# A nanobody against Blastocystis MPT-synthase sulfurylase

The target is MPT-synthase sulfurylase (ISS) from Blastocystis.

Target sequence, possibly a single domain: MPTTISEELLQKMRQYATSFTKDLPPENVIHCEELWKLMSESEEYILLVDTRSDEEINVSRITGAISYSEYLERLDNENFPFVKTICYSTIGGRSCNVVKELIKKGVNAYSLEGGLIEWCNSEHGDLVDSKGNPTHLVHVFNPDYRPLFNSSYVCVY

Starting nanobody, numbered sequentially along the chain: EVQLVESGGGLVQPGGSLRLSCAASGRTYYIYASGWFRQAPGKGRELVASISNPGRSTYYPDSVEGRFTISRDNAKRMVYLQMNSLRAEDTAVYYCAAADQGFSGEDFSYWGQGTQVTVSS

In silico complex, binder last:
């Protein structure tokens, strides 16, 4: 049976997530609604970067995402600093740190506010496994984050 | 999931022209490059045109340079191949293909079913 996240937990999660992005310029923070519009309505290519570990990514990722190590290889060869580069992690901590570094290099970079937690709870959030097949599995990074994912997801740690 | 469907193939006389179309469906925000390949009987698949998504850089091998033009209409999610001055050796099945941003360099991972182009007098 699907369960909604308690309002108290959701507020605490969002306060914690915001603490990471307060150090970024507001124009370098993107929310799930805007990301979905880029993914569904965009006429142009975007670069989606998963800043989590390989173990986490191999459970599931947002469709089309590459790892940060794969991104760095492309940055040296064919990376286009003006391409919208959208970084995410589980709650936004790691992606915020990555975006801080990318901004110094002149990259058009954004951190996804609230990471996979917000994405998985959003209307259009979905994930794929390492073969590109839809999945409801998600690596939660921290067992304390398990209650923050709606009940349709199977949380792995 | 990205799906690609080609159209516009057919029979044409030498010196004639054809325009192939490739319609993409699904979410395409992660497609780095689109291309056209062809395969003649008894030969391997040959890239005949590609276009990168950022910057719209194009590539053509010598065999078609100056005769073939790839273009893209992002609003319609379409990729086109304009083929002019067609020759008998252009006879082949033409495939639309797309490469995603996630993996090895120029690997095209999505393919259409192909459309036949026949150039004969």
């Amino acid at each position: 049976m699907p369960t909604t996240i308690s309002e108290e937990l959701l507020q605490k999660m969002r306060q914690y997530a915001t603490s990471f992005t307060k150090d970024l310029p507001p124009e370098n923070v993107i929310h799930c609604e805007e990301l979905w519009k880029l993914m569904s309505e965009s006429e142009e290519y975007i670069l989606l970067v998963d800043t989590r570990s390989d173990e986490e990514i191999n459970v599931s990722r947002i469709t089309g995402a590459i790892s940060y190590s794969e991104y760095l290889e492309r940055l040296d060869n064919e990376n286009f600093p003006f391409v919208k580069t959208i970084c995410y992690s589980t709650i936004g901590g790691r992606s915020c740190n990555v975006v801080k570094e990318l901004i110094k290099k002149g990259v058009n970079a954004y951190s996804l506010e609230g990471g996979l937690i917000e994405w998985c709870n959003s209307e259009h959030g979905d994930l794929v496994d390492s073969k590109g097949n839809p999945t409801h599995l998600v690596h939660v990074f921290n067992p304390d984050y398990r209650p923050l994912f709606n009940s349709s997801y199977v949380c792995v740690y | 999931e990205v799906q690609l469907v080609e159209s516009g193939g057919g029979l044409v006389q030498p010196g004639g022209s054809l325009r192939l179309s490739c319609a993409a469906s699904g979410r395409t925000y992660y497609i780095y490059a689109s291309g056209w390949f062809r395969q003649a009987p008894g030969k391997g698949r040959e890239l005949v045109a590609s276009i990168s998504n950022p910057g719209r850089s194009t590539y053509y091998p010598d065999s078609v340079e100056g005769r073939f033009t790839i273009s893209r209409d992002n609003a319609k999610r379409m990729v086109y191949l304009q083929m002019n001055s067609l020759r008998a050796e252009d006879t082949a099945v033409y495939y639309c293909a797309a490469a995603d941003q996630g993996f090895s360099g120029e690997d095209f991972s999505y393919w259409g079913q192909g459309t036949q182009v026949t150039v004969s007098s």

Every structure and outcome here reflects how a predictive model sees the interface, and none is a laboratory measurement.

## CDR3 beside target Y45 and I66

The substitution Q101T, in the binder's CDR3, ranks better than the starting design. The glutamine hydrogen-bonds to target Y45 and the backbone of target G64, and lies against target Y45 and I66. Threonine keeps the Y45 hydrogen bond and the I66 contact, and its backbone still bonds to target R74, but the G64 bond and the packing against Y45 are gone. A short, branched side chain may hold the remaining contacts at a smaller cost in flexibility. This variant becomes the parent sequence, on which further substitutions are made and judged.

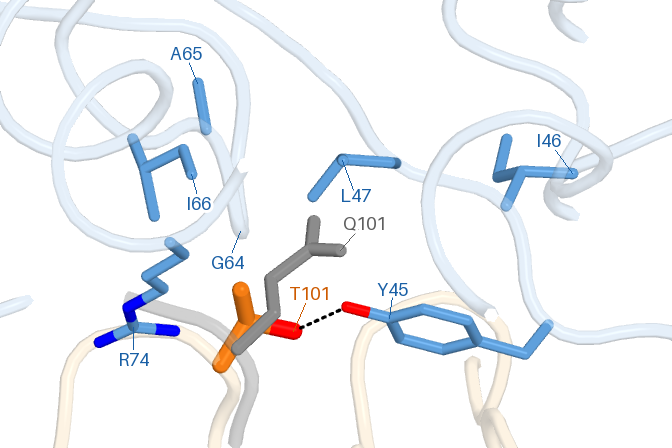
Q101T, with the old side chain in gray, the new one in orange and target residues, including Y45, G64, I66 and R74, in blue. Only one of the repeated predictions is pictured each time, with dashes for its possible hydrogen bonds; some don't hold up in repeat predictions, and the text doesn't count them.

## CDR1, the CDR2 turn and their CDR3 neighbors

Y29T+I31F+G102D is computed to be strongly unfavorable. In the parent sequence, Y29 of CDR1 rests against target M39, I46 and T63, pairs its backbone with that of I46, and hydrogen-bonds to the backbone of T63. Binder I31 and G102 only graze the target. The variant cannot be placed reliably, so its contacts are unknown. Losing the tyrosine ring is a plausible cause, although the other two substitutions may contribute.

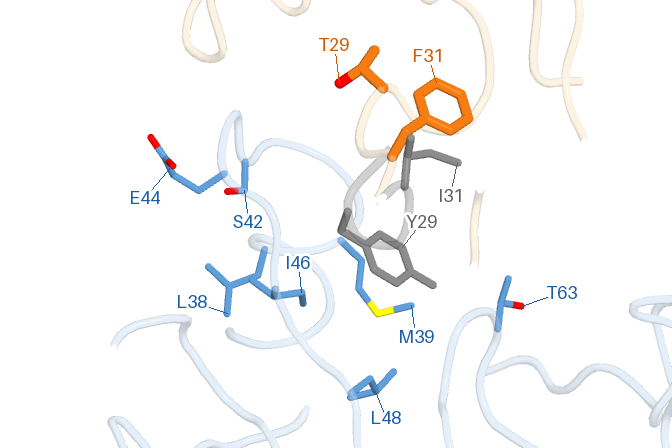
Y29T and I31F overlaid on the parent's pose, near target M39, I46, L48 and T63.

R56G, in CDR2, ranks worse than the parent sequence. Neither arginine nor glycine makes a lasting contact with the target, and binder P54 even gains one with target V83. The contacts do not explain the result; glycine may make the loop too flexible.

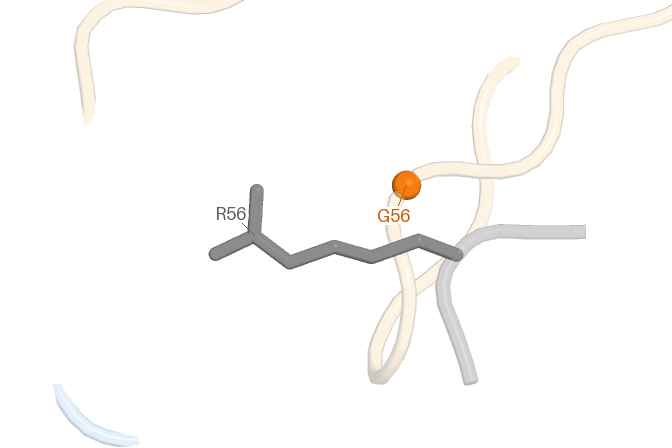
R56G, with no target residue near enough to be drawn.

For Y30H+R56G+F108Y, the predicted effect is large and negative. Binder Y30 lies over target T63 and G64, whereas binder R56 and F108 have no steady partner. No dependable binding geometry emerges for the variant. Glycine leaves the target backbone exposed, and a smaller, more polar histidine may cover it less well than tyrosine, but R56G already carries a penalty of its own.

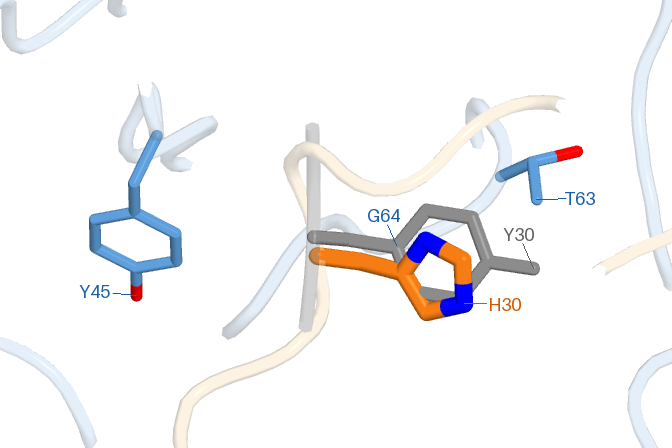
Y30H superimposed on the parent's pose, with target Y45, T63 and G64.

The pair G55D+R56G ranks far worse. Binder G55 makes only a glancing contact with target N79, so little direct interaction is at stake, yet the variant's position on the target becomes uncertain. The drop exceeds that for R56G alone, suggesting that aspartate adds a cost in this background. Shifting the glycine along by one position and making the turn more negative could alter how CDR2 sits.

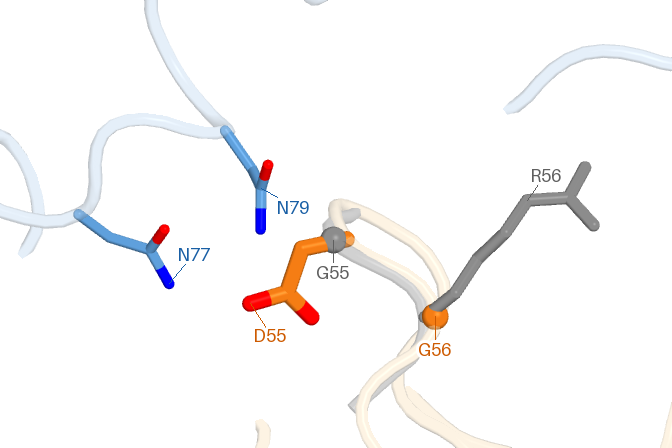
G55D and R56G laid onto the parent's pose, beside target N77 and N79.

Y30N+G55D+T101R, which alters all three loops, is computed to be highly unfavorable. It removes the ring covering target T63 and G64 along with the threonine that engages target Y45 and I66, and no trustworthy arrangement replaces them. Arginine may be too long for the threonine's site, though its effect cannot be separated from the others.

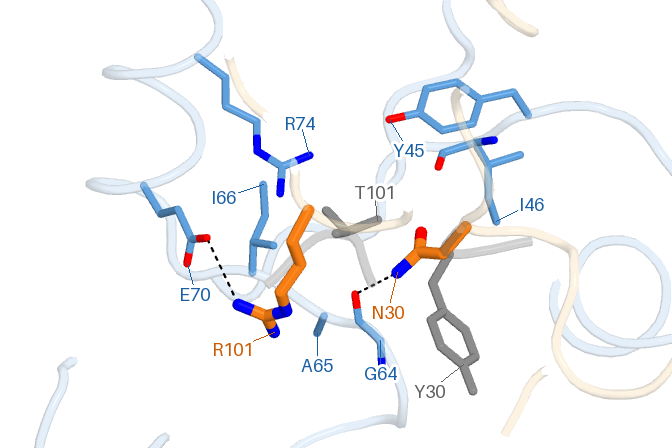
T101R and Y30N among target residues including Y45, G64, I66, E70 and R74.

With Y29E+F103M, the design ranks far below the parent sequence. Binder F103 merely brushes target R74, while Y29 sits against the nonpolar side chains of target M39 and I46. The new contacts cannot be read with confidence. Y29E is the likelier cause, because a carboxylate in that setting would give up water with little compensation.

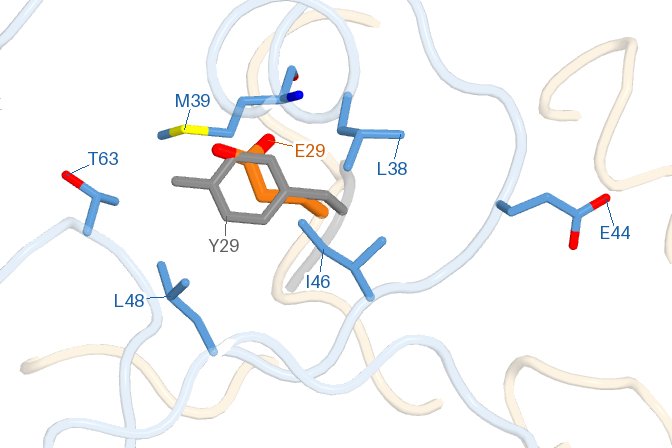
Y29E modelled onto the parent's pose, facing target M39, I46, L48 and T63.

## The base of CDR3

The predicted effect of A99R+F108Y is positive. Neither position, one at each end of CDR3, holds a steady target contact before or after the change, so direct contacts do not account for the gain. The pair may support the loop's shape, or the added positive charge may suit a site with several acidic residues. Both substitutions join T101 in the parent sequence.

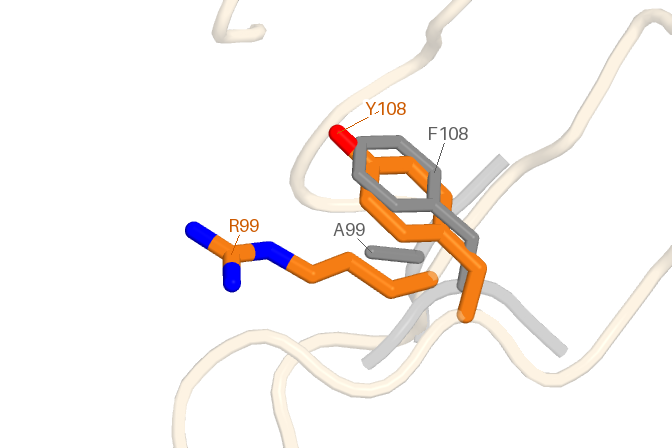
A99R and F108Y, with no target residue within drawing distance.

## The loops around target Y45, T63 and G64

Y30Q+Y32D+G102M ranks far worse than the new parent sequence. Two CDR1 rings disappear together: Y30, which covers target T63 and G64, and Y32, which now leans on target F80. Methionine also adds bulk where binder G102 skims target I66, E70 and R74. The variant has no reliable placement, and either lost aromatic surface or crowding could be responsible.

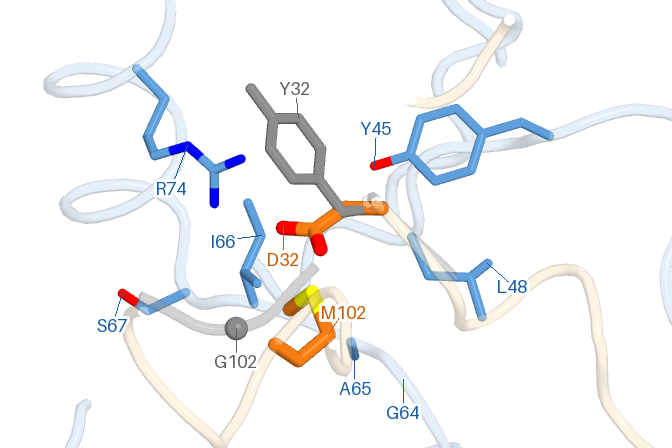
G102M and Y32D overlaid on the parent's pose, with target residues including Y45, I66 and R74.

Y30F+R99E+T101D has a strongly negative predicted effect. Phenylalanine keeps the ring that meets target T63 and G64, but the other substitutions reverse the charge at binder position 99 and put a carboxylate where threonine meets target Y45 and I66. The resulting complex is too uncertain to interpret. Extra negative charge near an acidic surface is a reasonable suspect, though a role for the Y30 hydroxyl cannot be excluded.

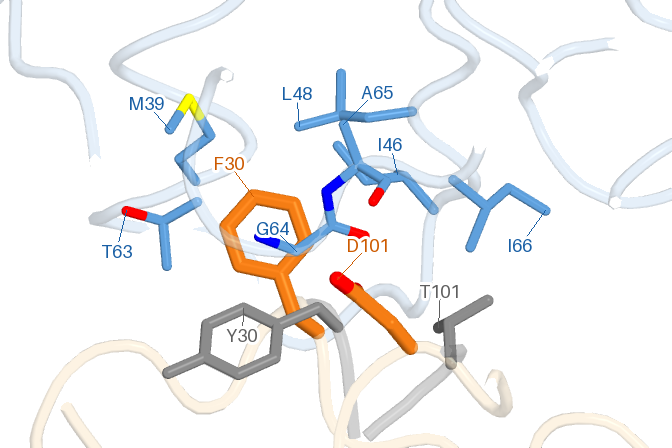
T101D and Y30F placed on the parent's pose, near target T63, G64, A65 and I66.

N53R+D107T is computed to be very unfavorable. N53 of CDR2 sits against target Y45, and D107 of CDR3 has no persistent partner. The variant settles into no convincing orientation. A long arginine might be hard to fit beside Y45 in this version of the loop, but the contacts leave the cause open.

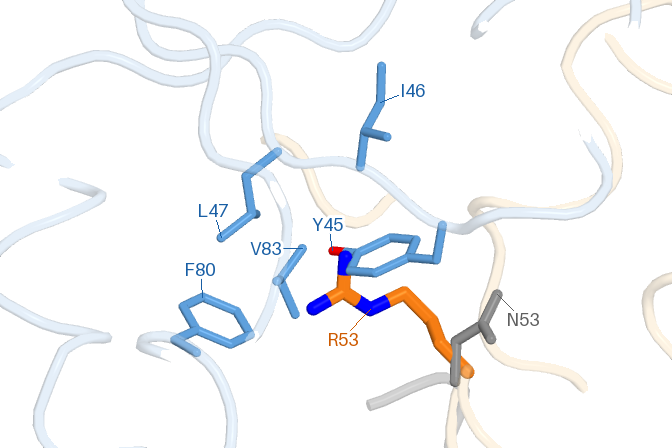
N53R superimposed on the parent's pose, with target residues including Y45, F80 and V83.

The variant Y29N+I31L+F103N ranks much worse. In the parent sequence, Y29 now contacts target M39, I46 and L48 while keeping its hydrogen bonds, F103 lies against target E70, and I31 lightly meets target Y45. The variant's own contacts are unresolved. Like threonine and glutamate, asparagine probably cannot cover the nonpolar patch as Y29 does, although none of these substitutions is tested alone.

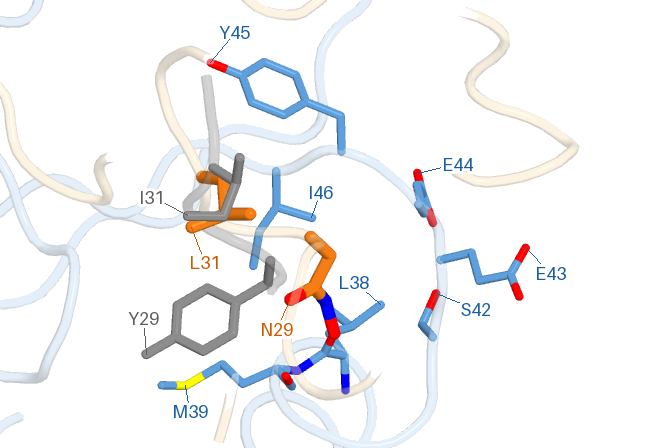
Y29N and I31L near target residues including L38, M39, Y45 and I46.

## CDR2 and the target's Y45 and F80 rings

G55D+F103S+D107T is computed to be favorable. Where glycine only approached target N79, D55 lies against target F80. Serine gives up the contact of binder F103 with target E70 and just reaches target R74, position 107 remains without a steady partner, and binder N53 eases away from target Y45. The F80 contact may outweigh these losses, but no single substitution can be credited. All three enter the parent sequence, even though G55D and D107T also occur in poorly ranked combinations.

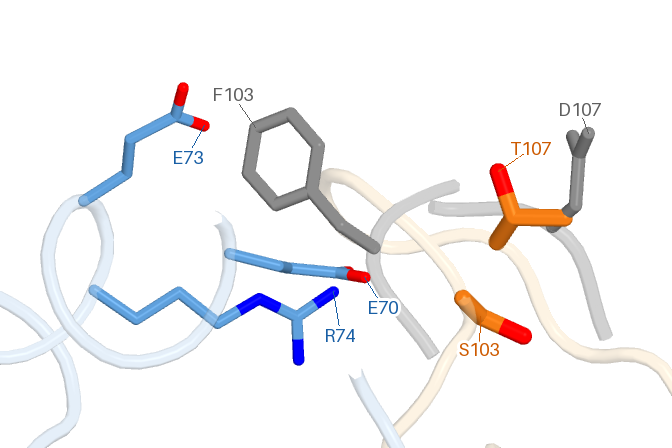
F103S and D107T with target E70, E73 and R74.

For S52G+P54F+T101S, the predicted effect is strongly negative. Binder P54 meets target Y45 and F80; phenylalanine keeps Y45 but trades F80 for F82 and V83. Serine at binder position 101 loses the hydrogen bond to target Y45 and the contact with I66, bonding instead to the G64 backbone while keeping its backbone bond to R74. Binder position 52 has no lasting contact either way, and framework N74 loses its contact with target E43. Threonine's methyl group may help orient its hydroxyl, and removing a proline while adding a glycine may loosen CDR2.

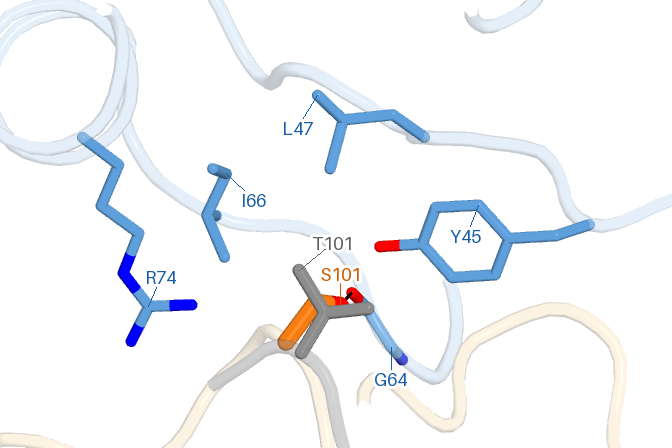
T101S beside target Y45, L47, G64, I66 and R74.

R27L+P54F ranks far worse than the parent sequence. R27 of CDR1 lies along target W36 and forms a salt bridge with target D126, which leucine cannot reproduce. The proline against target Y45 and F80 is again replaced, and this time no credible binding mode is predicted. Either loss could matter.

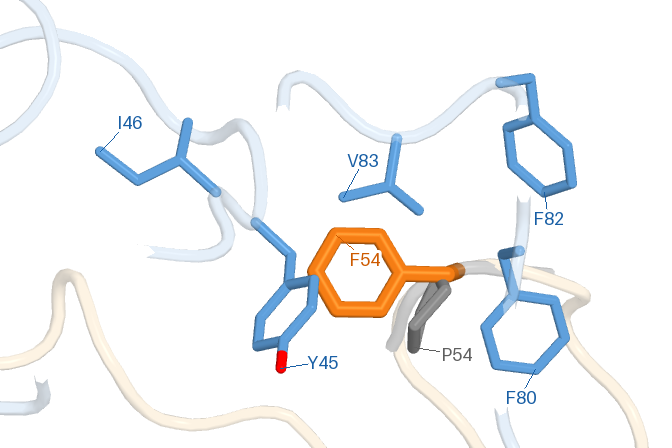
P54F laid onto the parent's pose, among target Y45, F80, F82 and V83.

N53R+R56G+D100A ranks better. Whereas N53 by now scarcely reaches target Y45, arginine lies against that ring and hydrogen-bonds to the backbone of target E43. Framework R77 takes over from N74 in contacting E43, and binder positions 56 and 100 have no steady contacts before or after. The R53 interactions offer the most direct explanation, but context evidently matters: this sequence contains both N53R+D107T and G55D+R56G, each strongly unfavorable in an earlier background. Removing the charge of D100 may also help. The variant becomes the parent sequence.

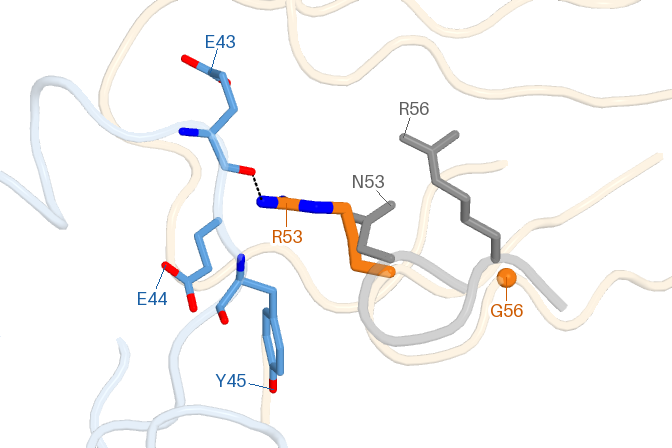
N53R and R56G next to target E43, E44 and Y45.

## CDR1 at target W36, M39 and I46

R27S+Y29W+D55N is computed to be strongly unfavorable. Serine loses the arginine's interactions with target W36 and D126 and only grazes target M39. Tryptophan covers target M39, I46, L48 and T63 and extends to G64, but lacks the tyrosine's hydrogen bonds to the I46 and T63 backbones. Binder N55 does not keep the contact with target F80, and binder Y30 loses target T63. A larger ring apparently does not make up for these combined losses, and the parent sequence stands.

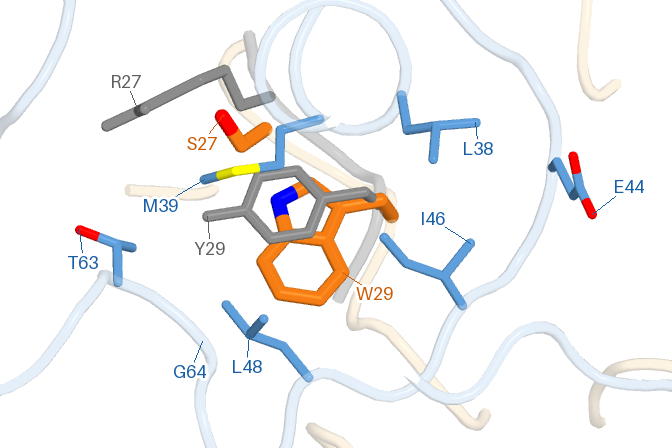
Y29W and R27S with target residues including M39, I46, L48, T63 and G64.

## The interface as a whole

The best design carries N53R+G55D+R56G+A99R+D100A+Q101T+F103S+D107T+F108Y and ranks far better than the start. Its interface is predicted with confidence and includes salt bridges from binder R77 to target E43 and from binder R99 to target E78.

Final sequence: EVQLVESGGGLVQPGGSLRLSCAASGRTYYIYASGWFRQAPGKGRELVASISRPDGSTYYPDSVEGRFTISRDNAKRMVYLQMNSLRAEDTAVYYCAARATGSSGETYSYWGQGTQVTVSS

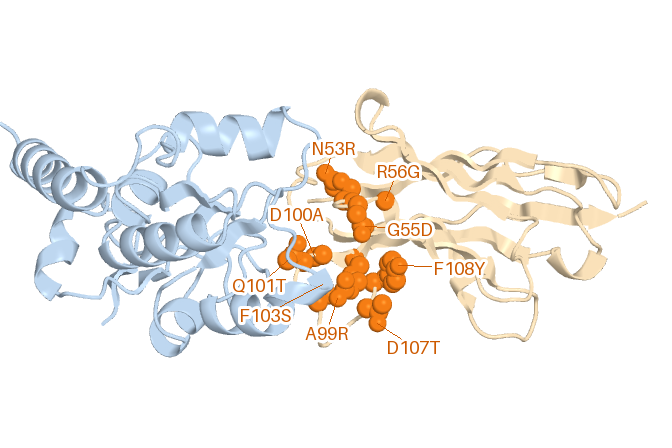
The final complex, with the target in pale blue, the binder in pale orange and side chains that differ from the start as orange spheres.

The predictions favor keeping CDR1 intact. Binder R27 bridges to target D126 beside W36, and Y29 combines a ring on target M39, I46 and L48 with hydrogen bonds to the target backbone. Binder Y30 covers target T63 and G64, and Y32 rests on target Y45 and E78. Every variant that alters this loop ranks far worse, although each also changes something elsewhere.

Around target Y45, the predictions favor a compact threonine at binder position 101, able both to hydrogen-bond and to touch target I66. They also favor proline at 54 and, in the final background, arginine at 53 and aspartate at 55, which together span target E43, Y45 and F80. Arginines at binder positions 77 and 99 complement the acidic edges of the site.

The changes to avoid, as far as these combined variants show, are loss of the CDR1 rings or R27, phenylalanine at 54, and a charged residue or serine at 101. Substitutions at binder positions 53, 55 and 56 are best judged in combination, since their predicted value appears to depend on the surrounding sequence.